The target is a VRR-NUC domain-containing protein from Christensenella, and the sequence used may be a single domain of it. The binding site spans helical segments near both ends of the chain, one rich in charged residues and the other partly hydrophobic, together with nearby loops and the C-terminal tail.

Target sequence: MKREAALERKLVREIEKIGGLCWKFTSPNTPGVPDRVCIMPDGAVVFVEMKAEFGRLSNIQKYRREQLKTRNADIRIVKGETALVEFIAEVQKRYAV

Starting antibody Fv: VH: EVQLQQSGAELVKPGASVKLSCTASGFKNPYYAIHWVKQRPEKGLEWIGRIRPVDGETKYDPKFQDKATITADTSSNTAYLQLSSLTSEDTAVYYCAGGRLTLILYWGQGTTLTVSS VL: DIQMTQSPASLSASVGETVTITCRASGNINYNLAWYQQKQGKSPQLLVYNAYFLADGVPSRFSGSGSGTQYSLKINSLQPEDFGSYYCQHHDDDPLTFGGGTKLEIK

Folding the sequences together gives this model.
Amino acid sequence: MKREAALERKLVREIEKIGGLCWKFTSPNTPGVPDRVCIMPDGAVVFVEMKAEFGRLSNIQKYRREQLKTRNADIRIVKGETALVEFIAEVQKRYAV
Amino acid sequence: EVQLQQSGAELVKPGASVKLSCTASGFKNPYYAIHWVKQRPEKGLEWIGRIRPVDGETKYDPKFQDKATITADTSSNTAYLQLSSLTSEDTAVYYCAGGRLTLILYWGQGTTLTVSS
Amino acid sequence: DIQMTQSPASLSASVGETVTITCRASGNINYNLAWYQQKQGKSPQLLVYNAYFLADGVPSRFSGSGSGTQYSLKINSLQPEDFGSYYCQHHDDDPLTFGGGTKLEIK
């Protein structure tokens, strides 16, 4: 749990380094939405759910993920440091300078 | 392809100031940064600072805060490094380098600065 | 502010050997480590970023590793063109400091 917060801070910083925005995402009447919404330099929207290495999605989070997927929204589940490094590398390559 | 073209060698006297330039081309992402790096043979590479031209955001290594000023002119795609109150310790090759805000991907050819009486 | 300690300062090895260069950061840099190669009289070139990722065109005999504060560059099967200086630099948060460098000389 404490590691999840550290991973989330790294995500936010790495998205900002490429010119993106990475905001905390909440929906007061809609529980289980992803933790973060990222706006990429080209305007693309990527939802990110951060988890510690062995963290699990709750049932409501799984439901929200499927709602987003079926509407072709870009939703990513990033579990642990290795997955975060890989996600950041993917995004960096996509938005190369 | 990205290219970083630096201004030519400089020979200056102690106490003077100098302004080095770096013209960038080929960046596709407007959020690129231009970094400046000092190299003296016995000291290796030293990061001076960077600028992100799109919004002018600058950062410096504290050891260069009172020595260096980094600016950019977006209309000419040129970044500048101004060094003030020159001493023999400022004799070095100065690189401009570019890429992401915190990661250098490309290097210019270097500009030799010689500070000599 | 993060200080980078690079070792060894110099290294001699023969063609075909495997060498490892290390960098230690004074605090966690979260895999934000780059390695640069500088051949005599030339500008530096990026070899590795994000601790593990090879830059385009870099031969697979180069590999990066590490986590937290401890990182390494490994060069398998040294070739004559690998002679030169190597520098680490963290790319976590400002200031983006370099290690002291390693001069690799081929016997």

All structures and effects on binding described here come from prediction, not laboratory testing. Each trial is compared with the reference, the best design so far. Numbering is sequential along each chain, and antibody residues are marked heavy-chain or light-chain.

## Trial 1: light-chain 92

Light-chain p.Asp92Glu, in CDR-L3, scores below the reference. Like the aspartate, the glutamate makes a backbone hydrogen bond to target Lys17 and lies near the like charge of target Glu14. It gains a salt bridge to target Arg13, but light-chain Asp93 loses its own, so the longer side chain may simply take its neighbour's partner.

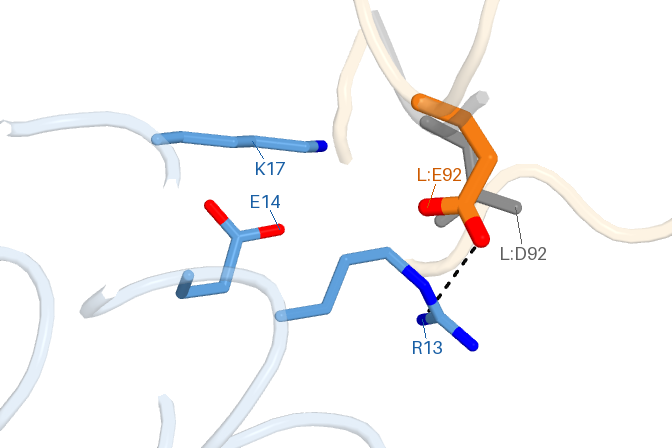
Light-chain p.Asp92Glu with target Arg13, Glu14 and Lys17, showing the old side chain in gray, the new one in orange and target residues in blue. The close-ups each come from a single predicted structure, whose polar contacts are dashed; the text goes by what most predictions agree on, which may be fewer bonds.

## Trial 2: light-chain 31

Light-chain p.Tyr31Phe scores level with the reference and is not kept. Both rings rest against target Glu81 and Val85, which suggests that the hydroxyl adds little at this CDR-L1 position.

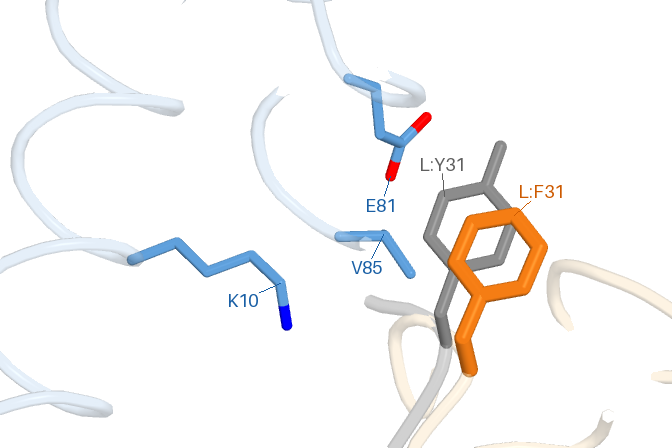
Light-chain p.Tyr31Phe with target Lys10, Glu81 and Val85.

## Trial 3: heavy-chain 102

With heavy-chain p.Thr102Gln, the design scores far below the reference. The CDR-H3 threonine lies against target Lys17, whereas the variant cannot be placed reliably on the target. A longer, unbranched side chain may fit poorly here, though there are no dependable new contacts to confirm this.

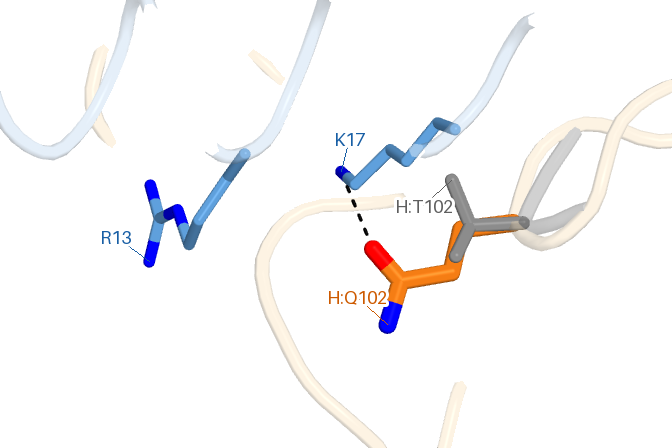
Heavy-chain p.Thr102Gln with target Arg13 and Lys17.

## Trial 4: heavy-chain 29

Heavy-chain p.Asn29Val scores far below the reference. In CDR-H1, the asparagine hydrogen-bonds to the backbone of target Tyr95 and both touches and pairs backbones with target Val97. The variant yields no trustworthy binding arrangement. Valine has no polar side-chain group and branches close to the backbone, and either feature might unsettle the loop's hold on the tail.

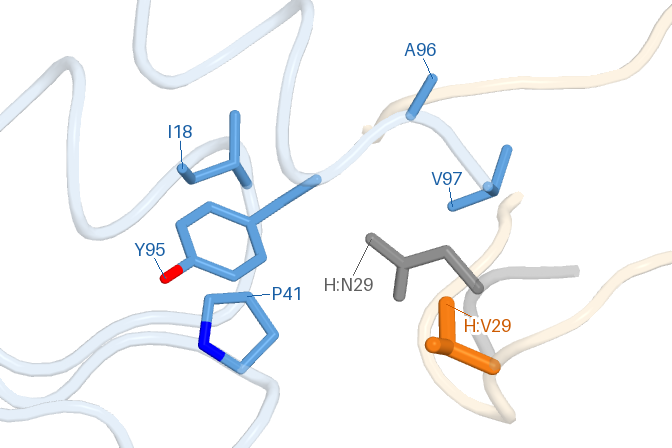
Heavy-chain p.Asn29Val with target Ile18, Pro41, Tyr95, Ala96 and Val97.

## Trial 5: light-chain 30, 31, 51 and 52

Light-chain p.Asn30Trp/p.Tyr31Phe/p.Ala51Gly/p.Tyr52Arg scores above the reference and replaces it. Light-chain Asn30 reaches only target Lys10, through packing and a backbone hydrogen bond, whereas tryptophan spreads across target Lys2, Ala6, Leu7, Lys10 and Glu81. Light-chain Asp92 also gains a salt bridge to target Lys10.

Light-chain 31 keeps its partners, and the two CDR-L2 positions have no stable target contact before or after. A broad ring covering nonpolar surface is a plausible source of the gain, but the combination does not isolate it.

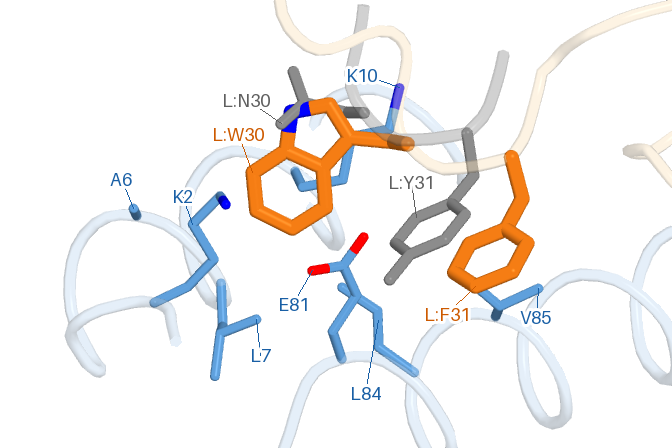
Light-chain p.Asn30Trp/p.Tyr31Phe with target Lys2, Ala6, Leu7, Lys10, Glu81, Leu84 and Val85.

## Trial 6: heavy-chain 101

The design carrying heavy-chain p.Leu101Phe scores below the reference. Either side chain lies against target Lys17, so the ring finds no new partner, and heavy-chain Tyr32 loses contact with target Val97. The extra bulk in CDR-H3 may slightly displace the heavy chain.

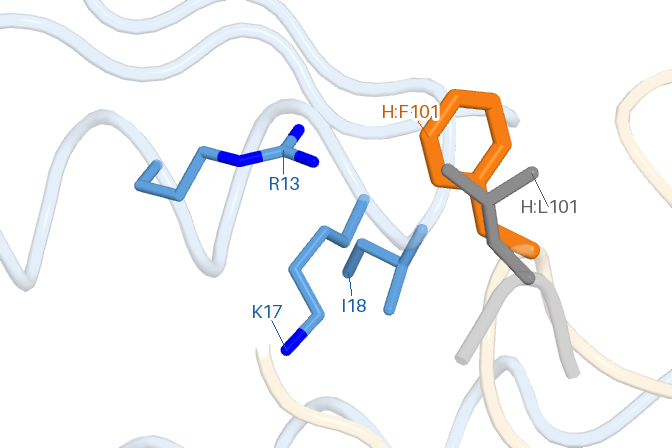
Heavy-chain p.Leu101Phe with target Arg13, Lys17 and Ile18.

## Trial 7: light-chain 92

Light-chain p.Asp92Gln scores below the reference. The neutral amide removes the like-charge pairing with target Glu14 and keeps the backbone bond to target Lys17, but the salt bridge to target Lys10 becomes a hydrogen bond. Since glutamate also does worse here, the position appears to favor aspartate's short reach, perhaps along with its charge.

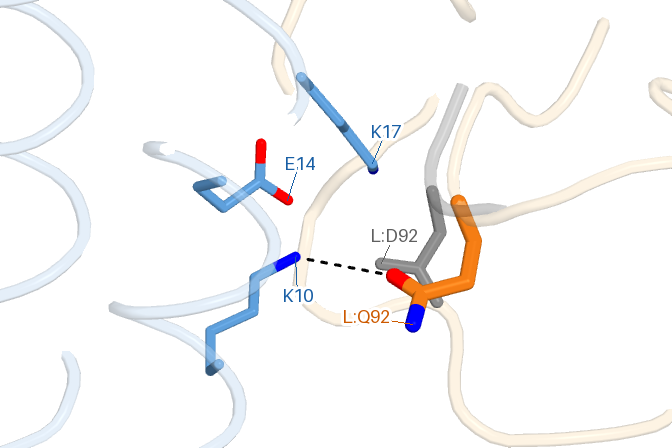
Light-chain p.Asp92Gln with target Lys10, Glu14 and Lys17.

## Trial 8: heavy-chain 28 and 29, light-chain 31 and 93

Together, heavy-chain p.Lys28Glu/p.Asn29Arg and light-chain p.Phe31Thr/p.Asp93Glu score about even with the reference, which stays. Heavy-chain 28 loses its backbone bond to target Val97, heavy-chain 29 moves from that residue to target Pro41, and heavy-chain Phe27 and Tyr32 also leave the valine.

Light-chain Thr31 only grazes target Val85, where the ring covers it and Glu81. Light-chain Glu93 keeps the salt bridge to target Arg13 and adds one to target Lys10. Gains and losses may cancel, but their shares cannot be separated.

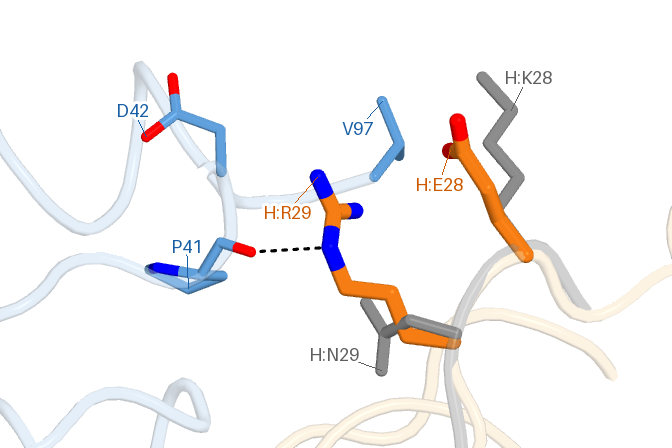
Heavy-chain p.Lys28Glu/p.Asn29Arg with target Pro41, Asp42 and Val97, the old binder overlaid on the new pose.

## Trial 9: heavy-chain 28, 31 and 99, light-chain 30

Heavy-chain p.Lys28Asp/p.Tyr31Ile/p.Gly99Asp with light-chain p.Trp30Phe scores below the reference. The binder shifts, and the mutated heavy-chain positions lose their contacts: 28 and 99 with target Val97, and 31 with target Gly19. Heavy-chain Phe27, Asn29 and Tyr32 also come away from target Val97.

Light-chain Phe30 gives up target Lys2, Ala6 and Leu7, keeps Lys10 and Glu81, and reaches Leu84, Val85, Ile88 and Gln92. New light-chain contacts along this helix apparently fail to offset the losses, though no single mutation can be blamed.

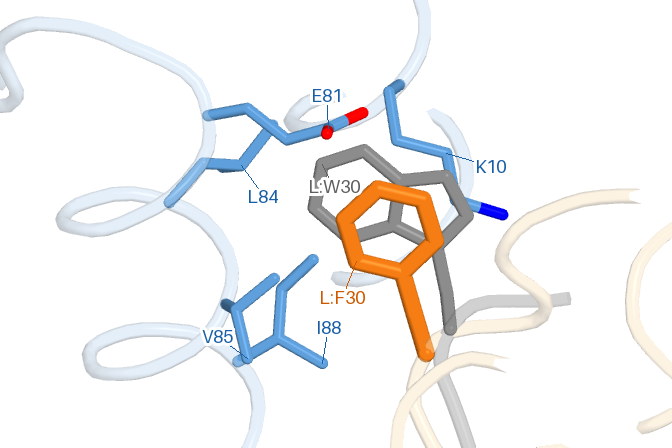
Light-chain p.Trp30Phe with target Lys10, Glu81, Leu84, Val85 and Ile88, the old binder overlaid on the new pose.

## Trial 10: heavy-chain 102

Heavy-chain p.Thr102Glu scores far below the reference. In the current reference, the threonine both touches and hydrogen-bonds to target Lys17. Glutamate could in principle pair with that lysine, yet no reliable complex emerges. The similar result with glutamine points to side-chain length or shape more than charge.

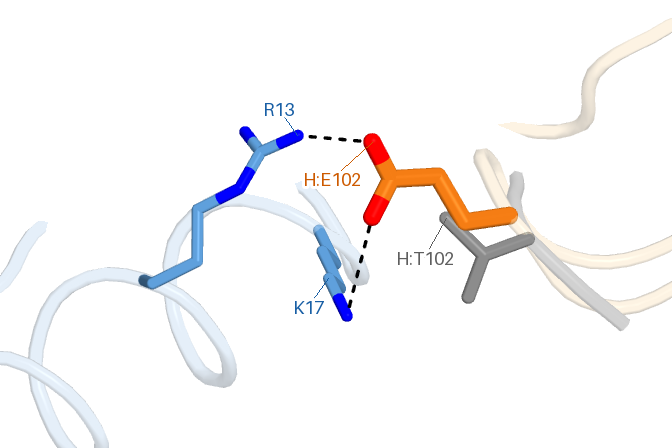
Heavy-chain p.Thr102Glu with target Arg13 and Lys17.

## Trial 11: light-chain 30

With light-chain p.Trp30Asp, the design scores below the reference. Aspartate forms salt bridges to target Lys2 and Lys10 but abandons the ring's packing across target Ala6, Leu7 and Glu81. Light-chain Asp92 also switches from target Lys10 to Arg13. This isolated change suggests that covering the patch is worth more than pairing with its flexible lysines.

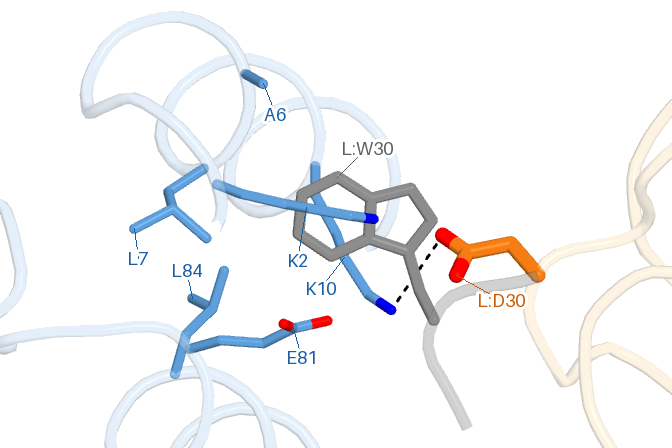
Light-chain p.Trp30Asp with target Lys2, Ala6, Leu7, Lys10, Glu81 and Leu84.

## Trial 12: light-chain 93

On its own, light-chain p.Asp93Glu scores above the reference and is carried forward. Both acids lie against target Arg13 and form a salt bridge with it. The added length may ease the geometry of that pair, but the unchanged contacts do not explain the gain.

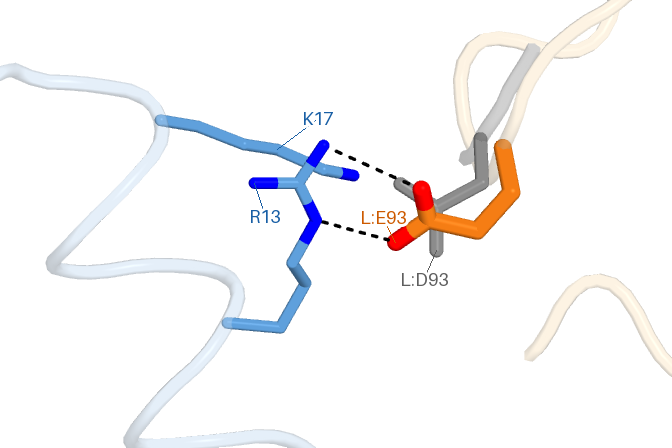
Light-chain p.Asp93Glu with target Arg13 and Lys17.

## Trial 13: heavy-chain 100

Heavy-chain p.Arg100Asn scores far above the reference and becomes the new one. The CDR-H3 arginine hydrogen-bonds to the backbone of target Gln92 and Tyr95 and rests on target Gln92 and Val97. Asparagine instead settles against target Lys17 and Ile18.

CDR-H1 adjusts as well. Heavy-chain Asn29 gains a hydrogen bond to the backbone of target Ile18 and takes over target Pro41 from heavy-chain Tyr31, while packing against target Val97 passes from heavy-chain Phe27 and Asn29 to Lys28. A short, neutral residue may let both loops seat better beside the lysine-bearing helices, despite the lost hydrogen bonds.

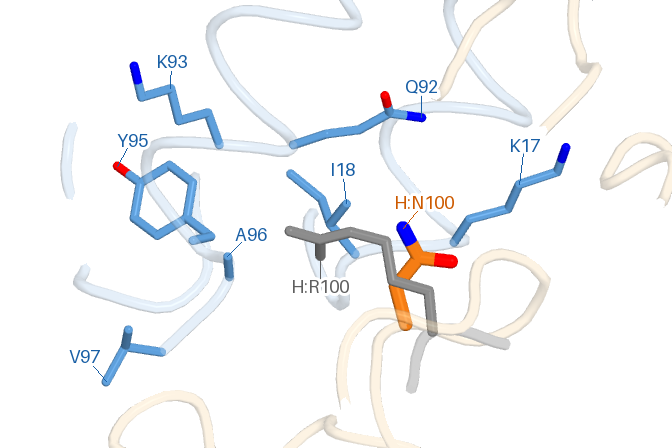
Heavy-chain p.Arg100Asn with target Lys17, Ile18, Gln92, Lys93, Tyr95, Ala96 and Val97.

## Trial 14: heavy-chain 27

Heavy-chain p.Phe27Ile scores on a par with the reference and is not adopted. The phenylalanine only brushes target Ala96 and Val97, and isoleucine just reaches the valine. So marginal a contact probably does not need a ring.

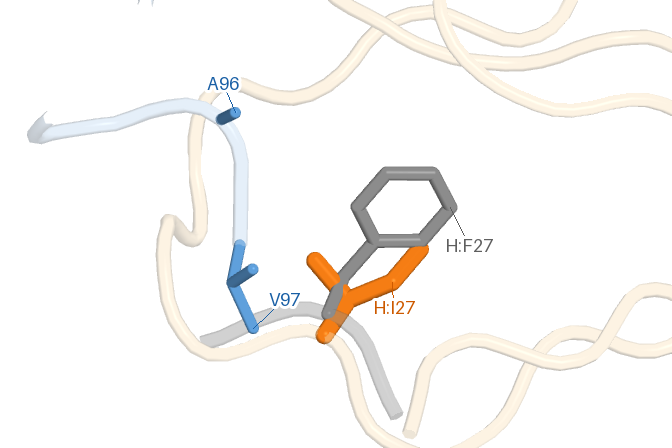
Heavy-chain p.Phe27Ile with target Ala96 and Val97.

## Trial 15: light-chain 49

Light-chain p.Tyr49Val scores about level with the reference, which is retained. This framework tyrosine rests on target Ala89, whereas valine makes only faint contact with target Gln92. The packing against the alanine appears dispensable.

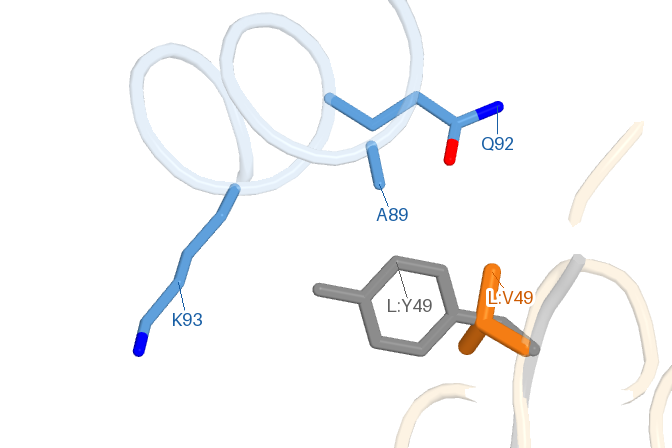
Light-chain p.Tyr49Val with target Ala89, Gln92 and Lys93.

## Trial 16: heavy-chain 29, 105 and 106, light-chain 31

Heavy-chain p.Asn29Arg/p.Leu105Ile/p.Tyr106Glu with light-chain p.Phe31Ile scores far below the reference. Heavy-chain Arg29 touches target Pro41 and Tyr95 but lacks the asparagine's hydrogen bonds to the backbone of target Ile18, Tyr95 and Val97. Heavy-chain 105 stays on target Ala96, while heavy-chain 106 loses both its packing and its hydrogen bond there.

Light-chain 31, whose ring spans target Lys10, Glu81, Leu84, Val85 and Ile88 in the reference, keeps only Val85, and light-chain Trp30 slips off target Ala6 and Leu7. Several anchors go at once, so the drop cannot be assigned to one mutation.

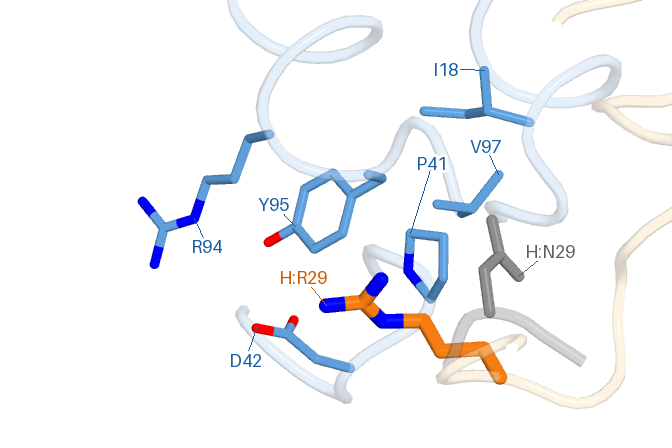
Heavy-chain p.Asn29Arg with target Ile18, Pro41, Asp42, Arg94, Tyr95 and Val97.

## The final design

The best design comes from trial 13 and combines heavy-chain p.Arg100Asn with light-chain p.Asn30Trp/p.Tyr31Phe/p.Ala51Gly/p.Tyr52Arg/p.Asp93Glu. It scores far above the starting antibody, and its interface is predicted with confidence.

Final sequence: VH: EVQLQQSGAELVKPGASVKLSCTASGFKNPYYAIHWVKQRPEKGLEWIGRIRPVDGETKYDPKFQDKATITADTSSNTAYLQLSSLTSEDTAVYYCAGGNLTLILYWGQGTTLTVSS VL: DIQMTQSPASLSASVGETVTITCRASGNIWFNLAWYQQKQGKSPQLLVYNGRFLADGVPSRFSGSGSGTQYSLKINSLQPEDFGSYYCQHHDEDPLTFGGGTKLEIK

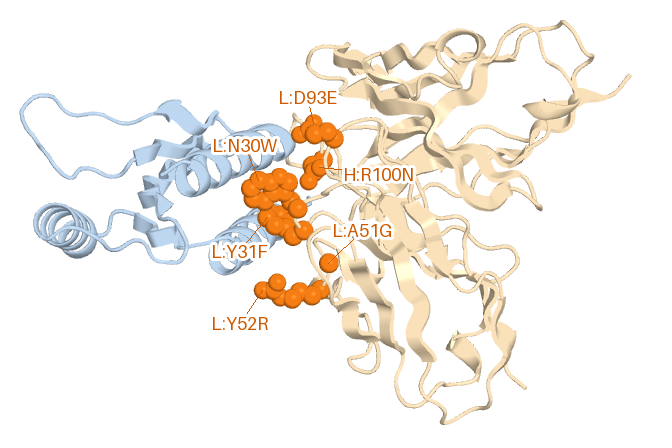
The final complex, with the target in pale blue, the binder in pale orange and side chains that differ from the start as orange spheres.

## What the target wants from a binder

The predictions favor broad aromatic cover between the helices, with tryptophan at light-chain 30 over target Ala6, Leu7 and Lys10. A ring at light-chain 31 extends that cover to target Leu84, Val85 and Ile88, although its necessity is not established. The target's basic residues suit acids of matched length: aspartate at light-chain 92 for Lys10, and glutamate at light-chain 93 for Arg13.

Around target Lys17 and Ile18, the predictions favor heavy-chain Asn100, Leu101 and Thr102. Heavy-chain Asn29 and Tyr106 hold the target's tail through its backbone, while heavy-chain 27 and light-chain 49 each tolerate a smaller hydrophobic residue.

The predictions argue against arginine at heavy-chain 100, phenylalanine at 101, glutamine or glutamate at 102, and valine at 29. On the light chain, they disfavor lengthening Asp92 or trading the packing of Trp30 for salt bridges.